Interviewer: The target is a glyoxalase-like domain-containing protein from Actinomycetes, with this sequence: MTVSVRTIVLDSLRPRSLAGFYAEVTGWKLREDEDVDEWAVLVNPDGGVNLAFQYAADFKPTTWPAQDRPQMLHLDLGVDDLDAEQERVLGLGARLLDTQRTFRVYADPEGHTFCLCAC

The starting minibinder is: GYSRYRLNITVKPLDKNKKFEAKSAKAINKETGKIIDLKILSVTLFESGSAFFELEDKKGEVIPIFIFPDYTEKDGNITYEQDSVRLPN

Backbone model:
Amino acid sequence: MTVSVRTIVLDSLRPRSLAGFYAEVTGWKLREDEDVDEWAVLVNPDGGVNLAFQYAADFKPTTWPAQDRPQMLHLDLGVDDLDAEQERVLGLGARLLDTQRTFRVYADPEGHTFCLCAC
Amino acid sequence: GYSRYRLNITVKPLDKNKKFEAKSAKAINKETGKIIDLKILSVTLFESGSAFFELEDKKGEVIPIFIFPDYTEKDGNITYEQDSVRLPN
């Protein structure tokens, strides 16, 4: 393979802090050899695509479901127990935006949308 | 703008993981050395040792901050330290 997806990158006002949110959600670990105010990486333990958080001074939250600032991309996170995971992510600073039968939409602490999915 | 700060947040747990006494949240501008105080609106502690805070700045803006386990305990107080974090000026 000559081209691969190595990292999904989220813009962030506080990369280390946002990485901390997703570290608690996923159990993935922060890579310690970075300037985490500029670039924070959560390492996929399975060796696949990592998550990263890049400082963006002008970052604005999505307005989803309004499309003034659309999500463009979002994480779709598989979970075993949707109610338990919802309680956990709300305690970490997420906000619930929408509830569907097999998935729910949230804003992370900086306003990126993500889903929890009981697939 | 945003500047880089060293952040120190001190709380006193009153029971296991449910009630806290907010003590202080201070941030030191890493370039100028000026100290600002932040109001602790809420804190959630996790089994991992990480903590989530909602802090309020002088303009009333709520700043959500997740802190990885890096704390000290003294006299029943827990102090969380972040060597560098961006906060609004």

Every structure and outcome here is computed, and none is measured.

Is the R86A mutant worth synthesizing if I want tighter binding?

Designer: No, it is predicted to bind worse. The binder's Arg86, on strand 8, forms a salt bridge with target Glu38, lies against Asp37 and Tyr55, and hydrogen-bonds to the Asp37 backbone. Its own backbone bonds to target Arg14. Alanine has neither the charge nor the reach, which may be why the mutant cannot be placed reliably on the target.

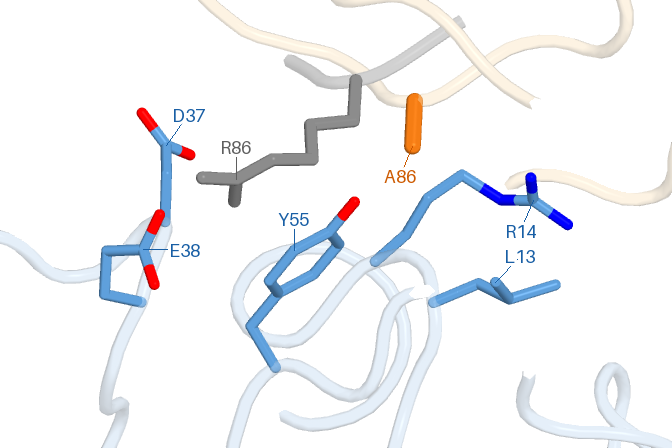
R86A, with the old side chain gray, the new one orange, and target residues including Arg14, Asp37, Glu38 and Tyr55 blue. Dashes in these pictures mark polar contacts in a single prediction; the text counts only contacts that most of the models share.

Interviewer: Do I65H and F68Y together make the binder less effective?

Designer: Yes, predicted binding falls. The binder's Ile65, on strand 5, only grazes target Arg14 and Ser17, while its loop residue Phe68 rests on target Arg16, Ala19, Gly20, Ala23 and Leu30. Both substitutions add polarity, but the mutant's position is too uncertain to show which matters.

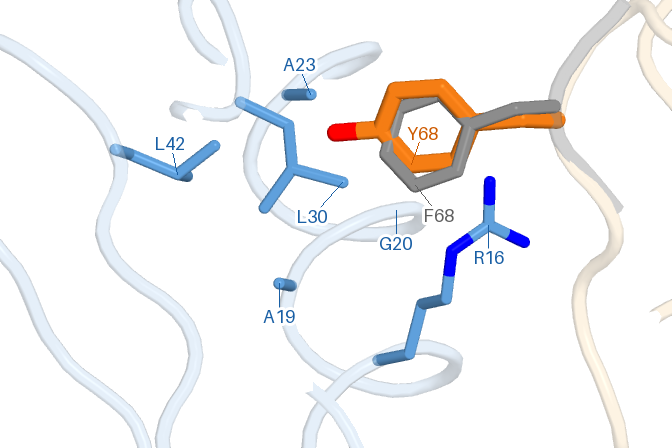
F68Y beside target Arg16, Ala19, Gly20, Ala23 and Leu30.

Interviewer: R86I: good idea or bad idea for binding?

Designer: Bad idea; modelled binding drops, and no convincing complex emerges. Isoleucine offers more hydrophobic surface than alanine, but it cannot pair with target Glu38 either. Bulk alone seems a poor replacement for arginine beside this acidic loop.

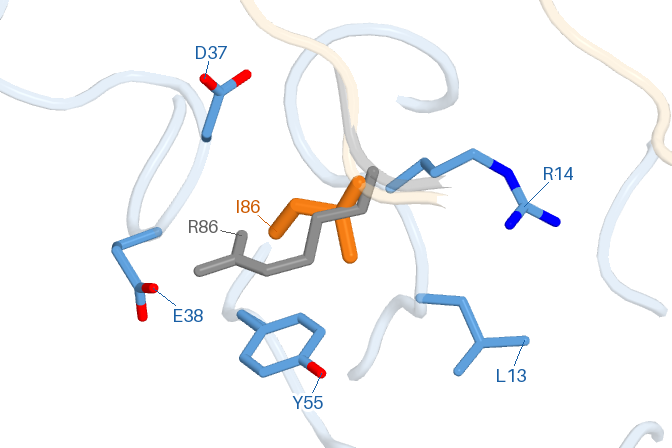
R86I beside target Arg14, Asp37, Glu38 and Tyr55.

Interviewer: Hypothetically, would P69R make binding worse or better?

Designer: Far better, by prediction. The binder's Pro69 sits in a loop with no lasting contact, whereas arginine reaches target Glu24 and forms a salt bridge. Nearby, binder Ser50 and Phe68 settle against that glutamate, and binder Asp70 pairs with target Arg16, although Phe68 leaves target Arg16 and Leu30. The new charge pair probably helps, and removing proline may also let the loop adjust. P69R enters the parent sequence, the best design so far.

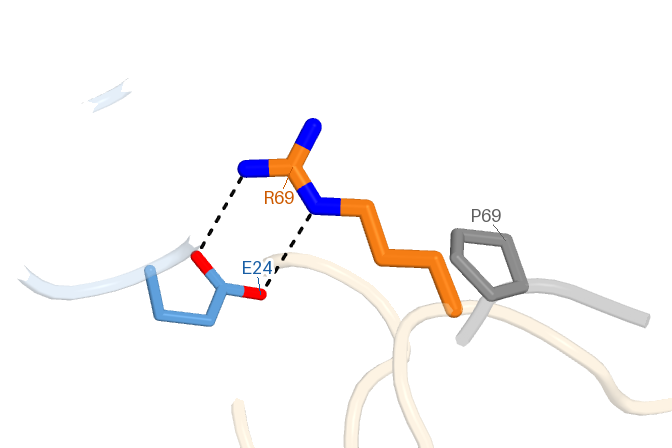
P69R beside target Glu24.

Interviewer: Is T44K worth making for tighter binding?

Designer: Yes, likely worth it, as predicted binding improves. The binder's Thr44, on strand 3, just brushes target Gly91. Lysine lies against that glycine and hydrogen-bonds to the backbone of target Leu90. Its length and charge plausibly suit the exposed carbonyls near a helix end. Binder Asp70 and Gln82 lose their polar links to target Arg16, yet T44K is carried forward.

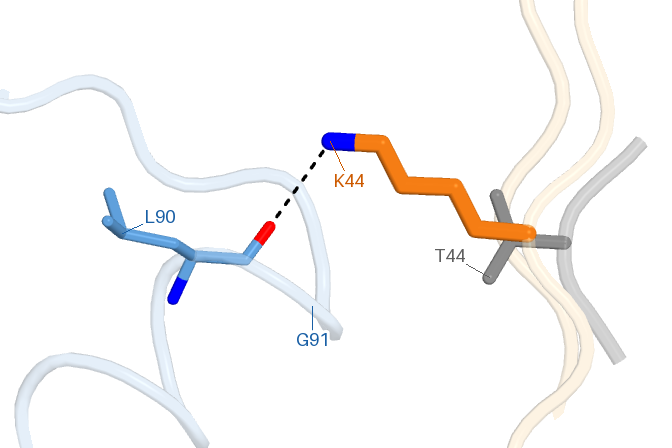
T44K beside target Leu90 and Gly91.

Interviewer: Does F68Y alone render the binder less effective?

Designer: No, it is predicted to be about equally effective, so the parent sequence keeps phenylalanine. Either ring covers target Gly20, Ala23 and Glu24, and the hydroxyl adds no contact. That casts suspicion on I65H in the earlier pair, though the parent sequence has changed since.

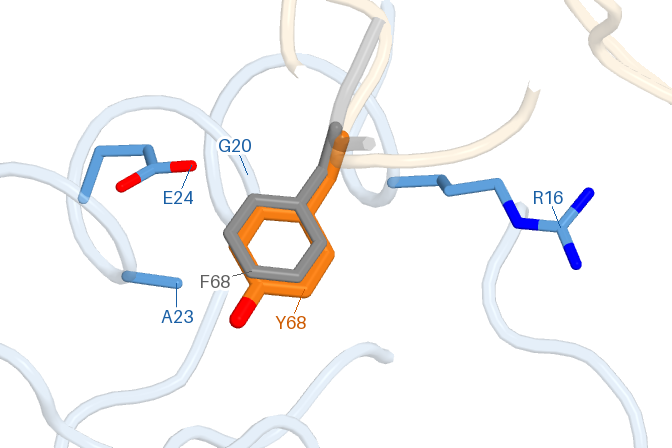
F68Y beside target Arg16, Gly20, Ala23 and Glu24.

Interviewer: S48N with S84H: good idea or bad?

Designer: Bad idea; computed binding drops sharply. Both serines sit in binder loops, where Ser48 hydrogen-bonds to target Glu24 and Ser84 skims target Asp37. Larger side chains may crowd these spots, but without a dependable model of the complex, neither substitution can be singled out.

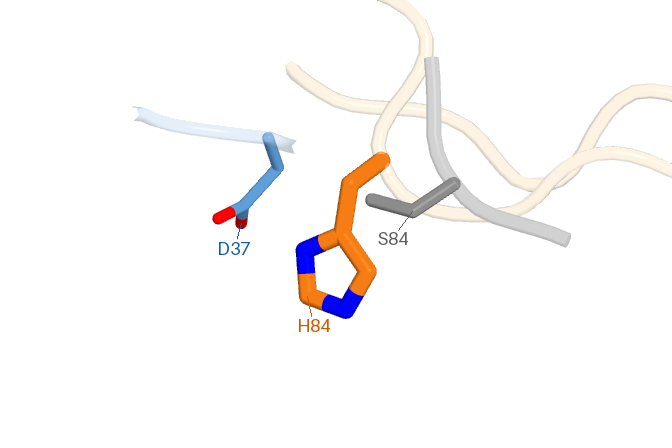
S84H beside target Asp37.

Interviewer: Would F52W with R86M make binding worse or better?

Designer: Much worse, the prediction says. The binder's Phe52, on strand 4, covers target Leu92, Gly93 and Pro109, and tryptophan loses Leu92 despite its size. Methionine at binder position 86 retains the backbone bond to target Arg14 and the contact with Tyr55, but gives up the polar links to Asp37 and Glu38. Binder Arg4 gains contacts with those acids, apparently without compensating. Either substitution could be responsible.

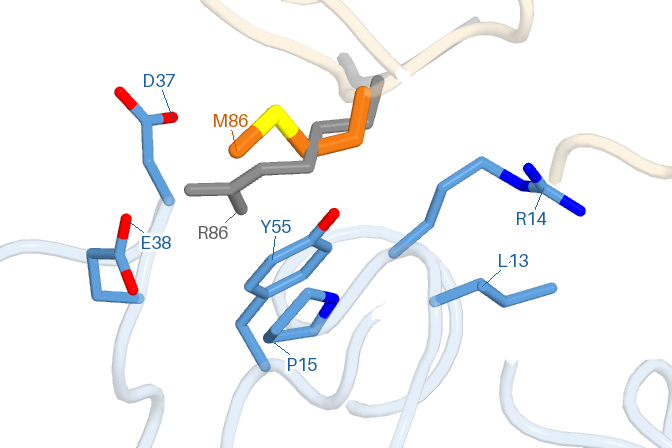
R86M beside target Arg14, Asp37, Glu38 and Tyr55.

Interviewer: Is a mutant with S48A and F52L worth synthesizing?

Designer: No, it is expected to bind worse. Alanine lacks the hydroxyl that links binder Ser48 to target Glu24. Leucine at binder position 52 hardly reaches target Leu92 and Gly93, and loses Pro109. Binder Ile63 gains contact with target Arg14, but the missing hydrogen bond, the thinner packing or both seem to count for more.

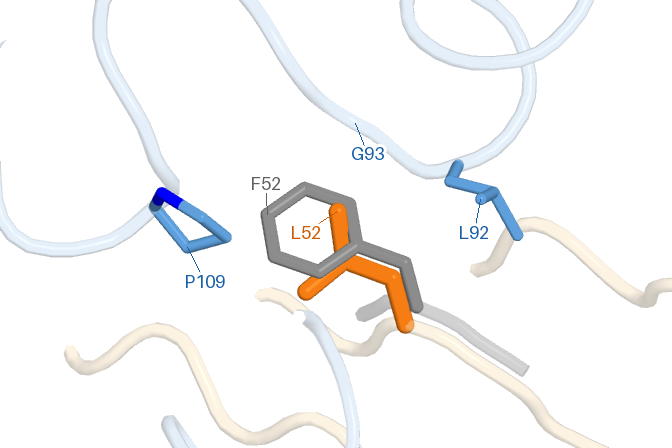
F52L beside target Leu92, Gly93 and Pro109.

Interviewer: Does F66R make the binder less effective?

Designer: Yes, far less effective in the prediction. The binder's Phe66, on strand 5, nestles among target Gly20, Phe21, Glu24 and Leu92, while its backbone hydrogen-bonds to target Ser17. With arginine, no reliable binding arrangement appears. Burying a charge in this largely nonpolar patch is probably costly, even with a glutamate nearby.

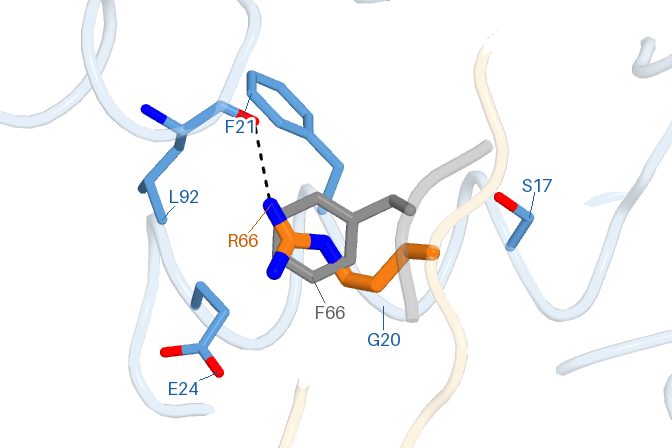
F66R beside target Ser17, Gly20, Phe21, Glu24 and Leu92.

Interviewer: V43A plus F46L: good idea or bad?

Designer: Good idea; predicted affinity rises, and both join the parent sequence. They lie on binder strand 3, where position 43 makes no persistent target contact before or after. Phe46 touches target Glu24, Arg88 and Leu92, and leucine keeps only Leu92. Elsewhere, binder Arg4 gains packing and a salt bridge with target Asp37, binder Phe68 regains target Leu30, and binder Lys44 loses its bond to target Leu90. Smaller side chains may let the binder seat differently, but the credit cannot be divided.

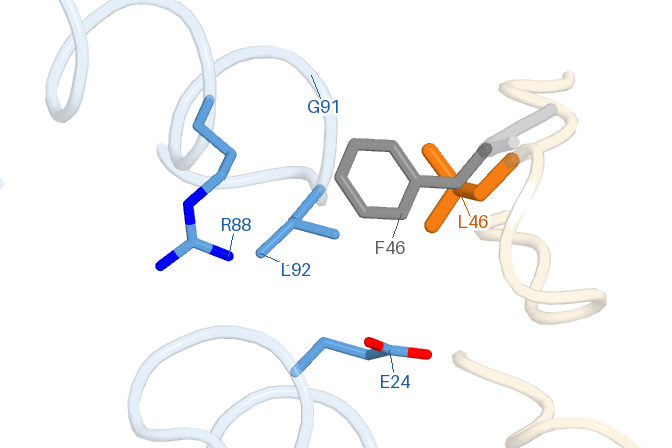
F46L beside target Glu24, Arg88, Gly91 and Leu92.

Interviewer: Hypothetically, is binding worse or better with I65W?

Designer: Far worse, as modelled. Tryptophan presses against target Arg14 and Ser17, which the binder's Ile65 only grazes, and binder Leu46, Ile63 and Phe66 gain contacts too. However, binder Tyr2 leaves target Leu13, and binder Arg4 leaves target Asp37. The bulky ring may shift the binder, though the contacts alone don't explain so large a drop.

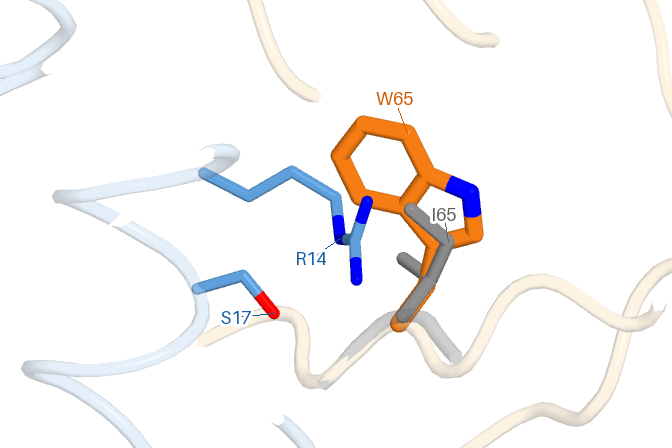
I65W beside target Arg14 and Ser17.

Interviewer: Would F66L be worth making for tighter binding?

Designer: No, the prediction is weaker binding. Leucine preserves the backbone bond to target Ser17 and the packing against Gly20, Phe21 and Leu92, but no longer meets Glu24. Being hydrophobic seems insufficient here; the broad aromatic ring probably fills the site better.

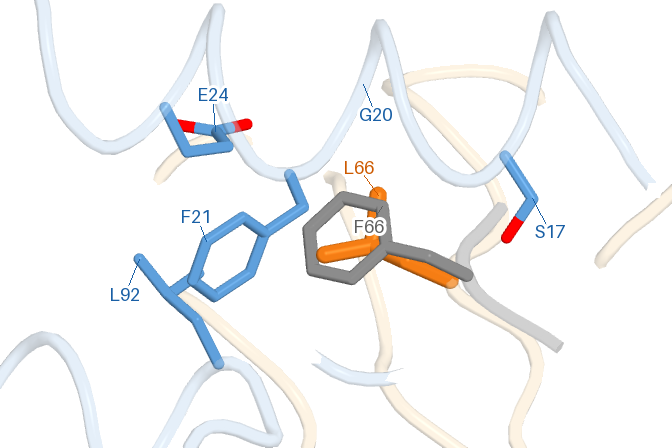
F66L beside target Ser17, Gly20, Phe21, Glu24 and Leu92.

Interviewer: Do F68W and R86Q leave the binder less effective?

Designer: Yes, predicted binding is much weaker. Tryptophan at binder position 68 adds a hydrogen bond to target Glu24 but loses Leu30. Glutamine at binder position 86 keeps the hydrogen bonds and the contact with target Tyr55, but loses the Glu38 salt bridge and the packing against Asp37. Binder Arg4 also stops resting on that aspartate. Losing the charge fits the other Arg86 mutants, although tryptophan may contribute.

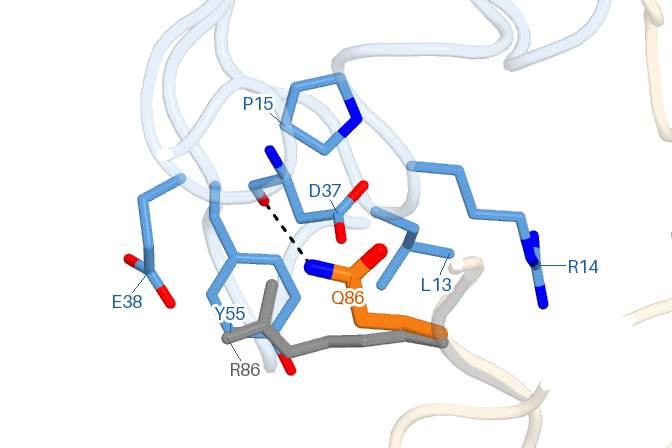
R86Q beside target Arg14, Asp37, Glu38 and Tyr55.

Interviewer: P64Q with F66L: good idea or bad?

Designer: Bad idea; expected affinity falls steeply. The binder's Pro64, on strand 5, sits against target Pro109, while glutamine merely brushes that proline and target Arg14. Binder Leu66 now misses target Phe21 as well as Glu24, and binder Arg4 lets go of target Asp37. Since F66L alone costs less, P64Q probably adds harm by removing a compact nonpolar contact.

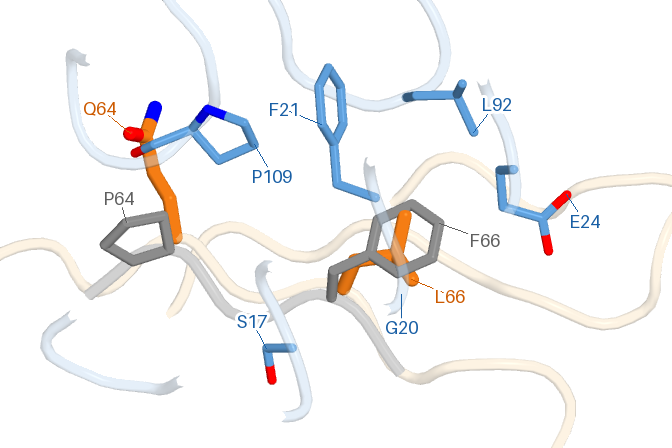
F66L and P64Q beside target Ser17, Gly20, Phe21, Glu24, Leu92 and Pro109.

Interviewer: Would R4N with L46N make binding worse or better?

Designer: Neither, by prediction, so the parent sequence stays. The binder's Arg4, on strand 1, forms salt bridges with target Asp35, Asp37 and Glu38, whereas asparagine scarcely reaches Asp37. Binder Tyr2 also loses target Leu13. Meanwhile, binder Asn46 still lies against target Leu92, and binder Lys44 recovers its bond to target Leu90. Those salt bridges may be worth little, or the changes may offset each other.

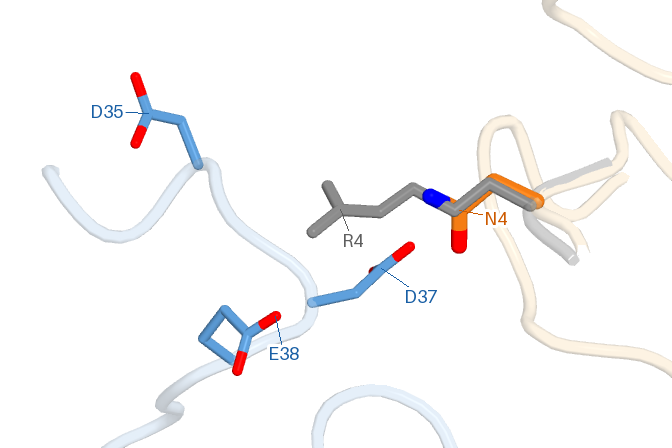
R4N beside target Asp35, Asp37 and Glu38.

Interviewer: Is F66I with D70T worth synthesizing?

Designer: No, it is predicted to bind far worse. Like leucine, isoleucine at binder position 66 loses target Glu24 while keeping its other partners. Threonine removes the salt bridge between binder Asp70, on strand 6, and target Arg16. Binder Arg86 gains a salt bridge with target Asp37, but binder Arg4 loses its packing there, and binder Phe52 slips off target Pro109. Both the lost ring and the lost charge may matter.

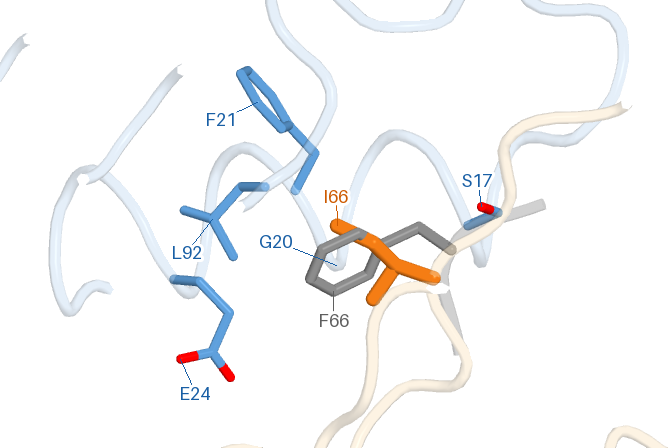
F66I beside target Ser17, Gly20, Phe21, Glu24 and Leu92.

Interviewer: Which design comes out best overall?

Designer: The one carrying V43A, T44K, F46L and P69R. It is predicted to bind far better than the start, with a confidently modelled interface. Its sequence is: GYSRYRLNITVKPLDKNKKFEAKSAKAINKETGKIIDLKILSAKLLESGSAFFELEDKKGEVIPIFIFRDYTEKDGNITYEQDSVRLPN

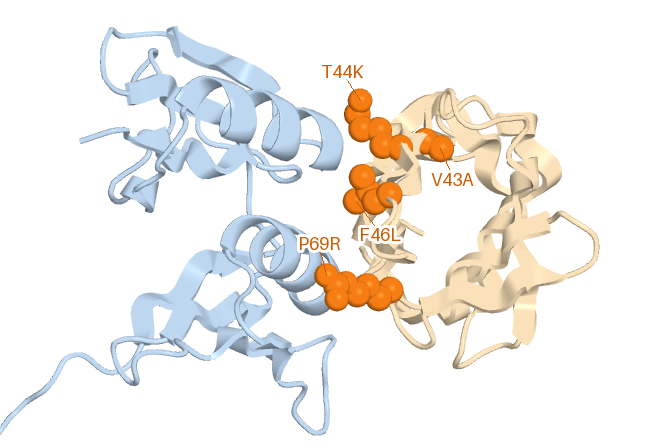
The whole final complex, with the target pale blue, the binder pale orange, and the side chains changed by V43A, T44K, F46L and P69R as orange spheres.

Interviewer: So what does this target want from a binder?

Designer: The predictions favor a nonpolar center flanked by well-placed positive charges. In the center, binder Phe66 and Phe68 cover the target helix around Gly20, with tyrosine tolerated at 68. Binder Phe52 and Pro64 cover the target patch formed by Leu92, Gly93 and Pro109.

Around that center, they favor binder Arg69 facing target Glu24, alongside the hydroxyls of binder Ser48 and Ser50, and binder Arg86 facing target Asp37 and Glu38. Lysine suits binder position 44, near target Gly91, and binder Ala43 and Leu46 are favored as a pair. Binder Arg4 and Asp70 also meet opposite charges, but their individual value is unresolved.

The predictions argue against removing the charge at binder position 86, replacing the ring at 66 with an aliphatic or charged side chain, or putting tryptophan at 65. Substitutions at 48, 52, 64 and 84 also look risky, though that evidence comes only from double mutants.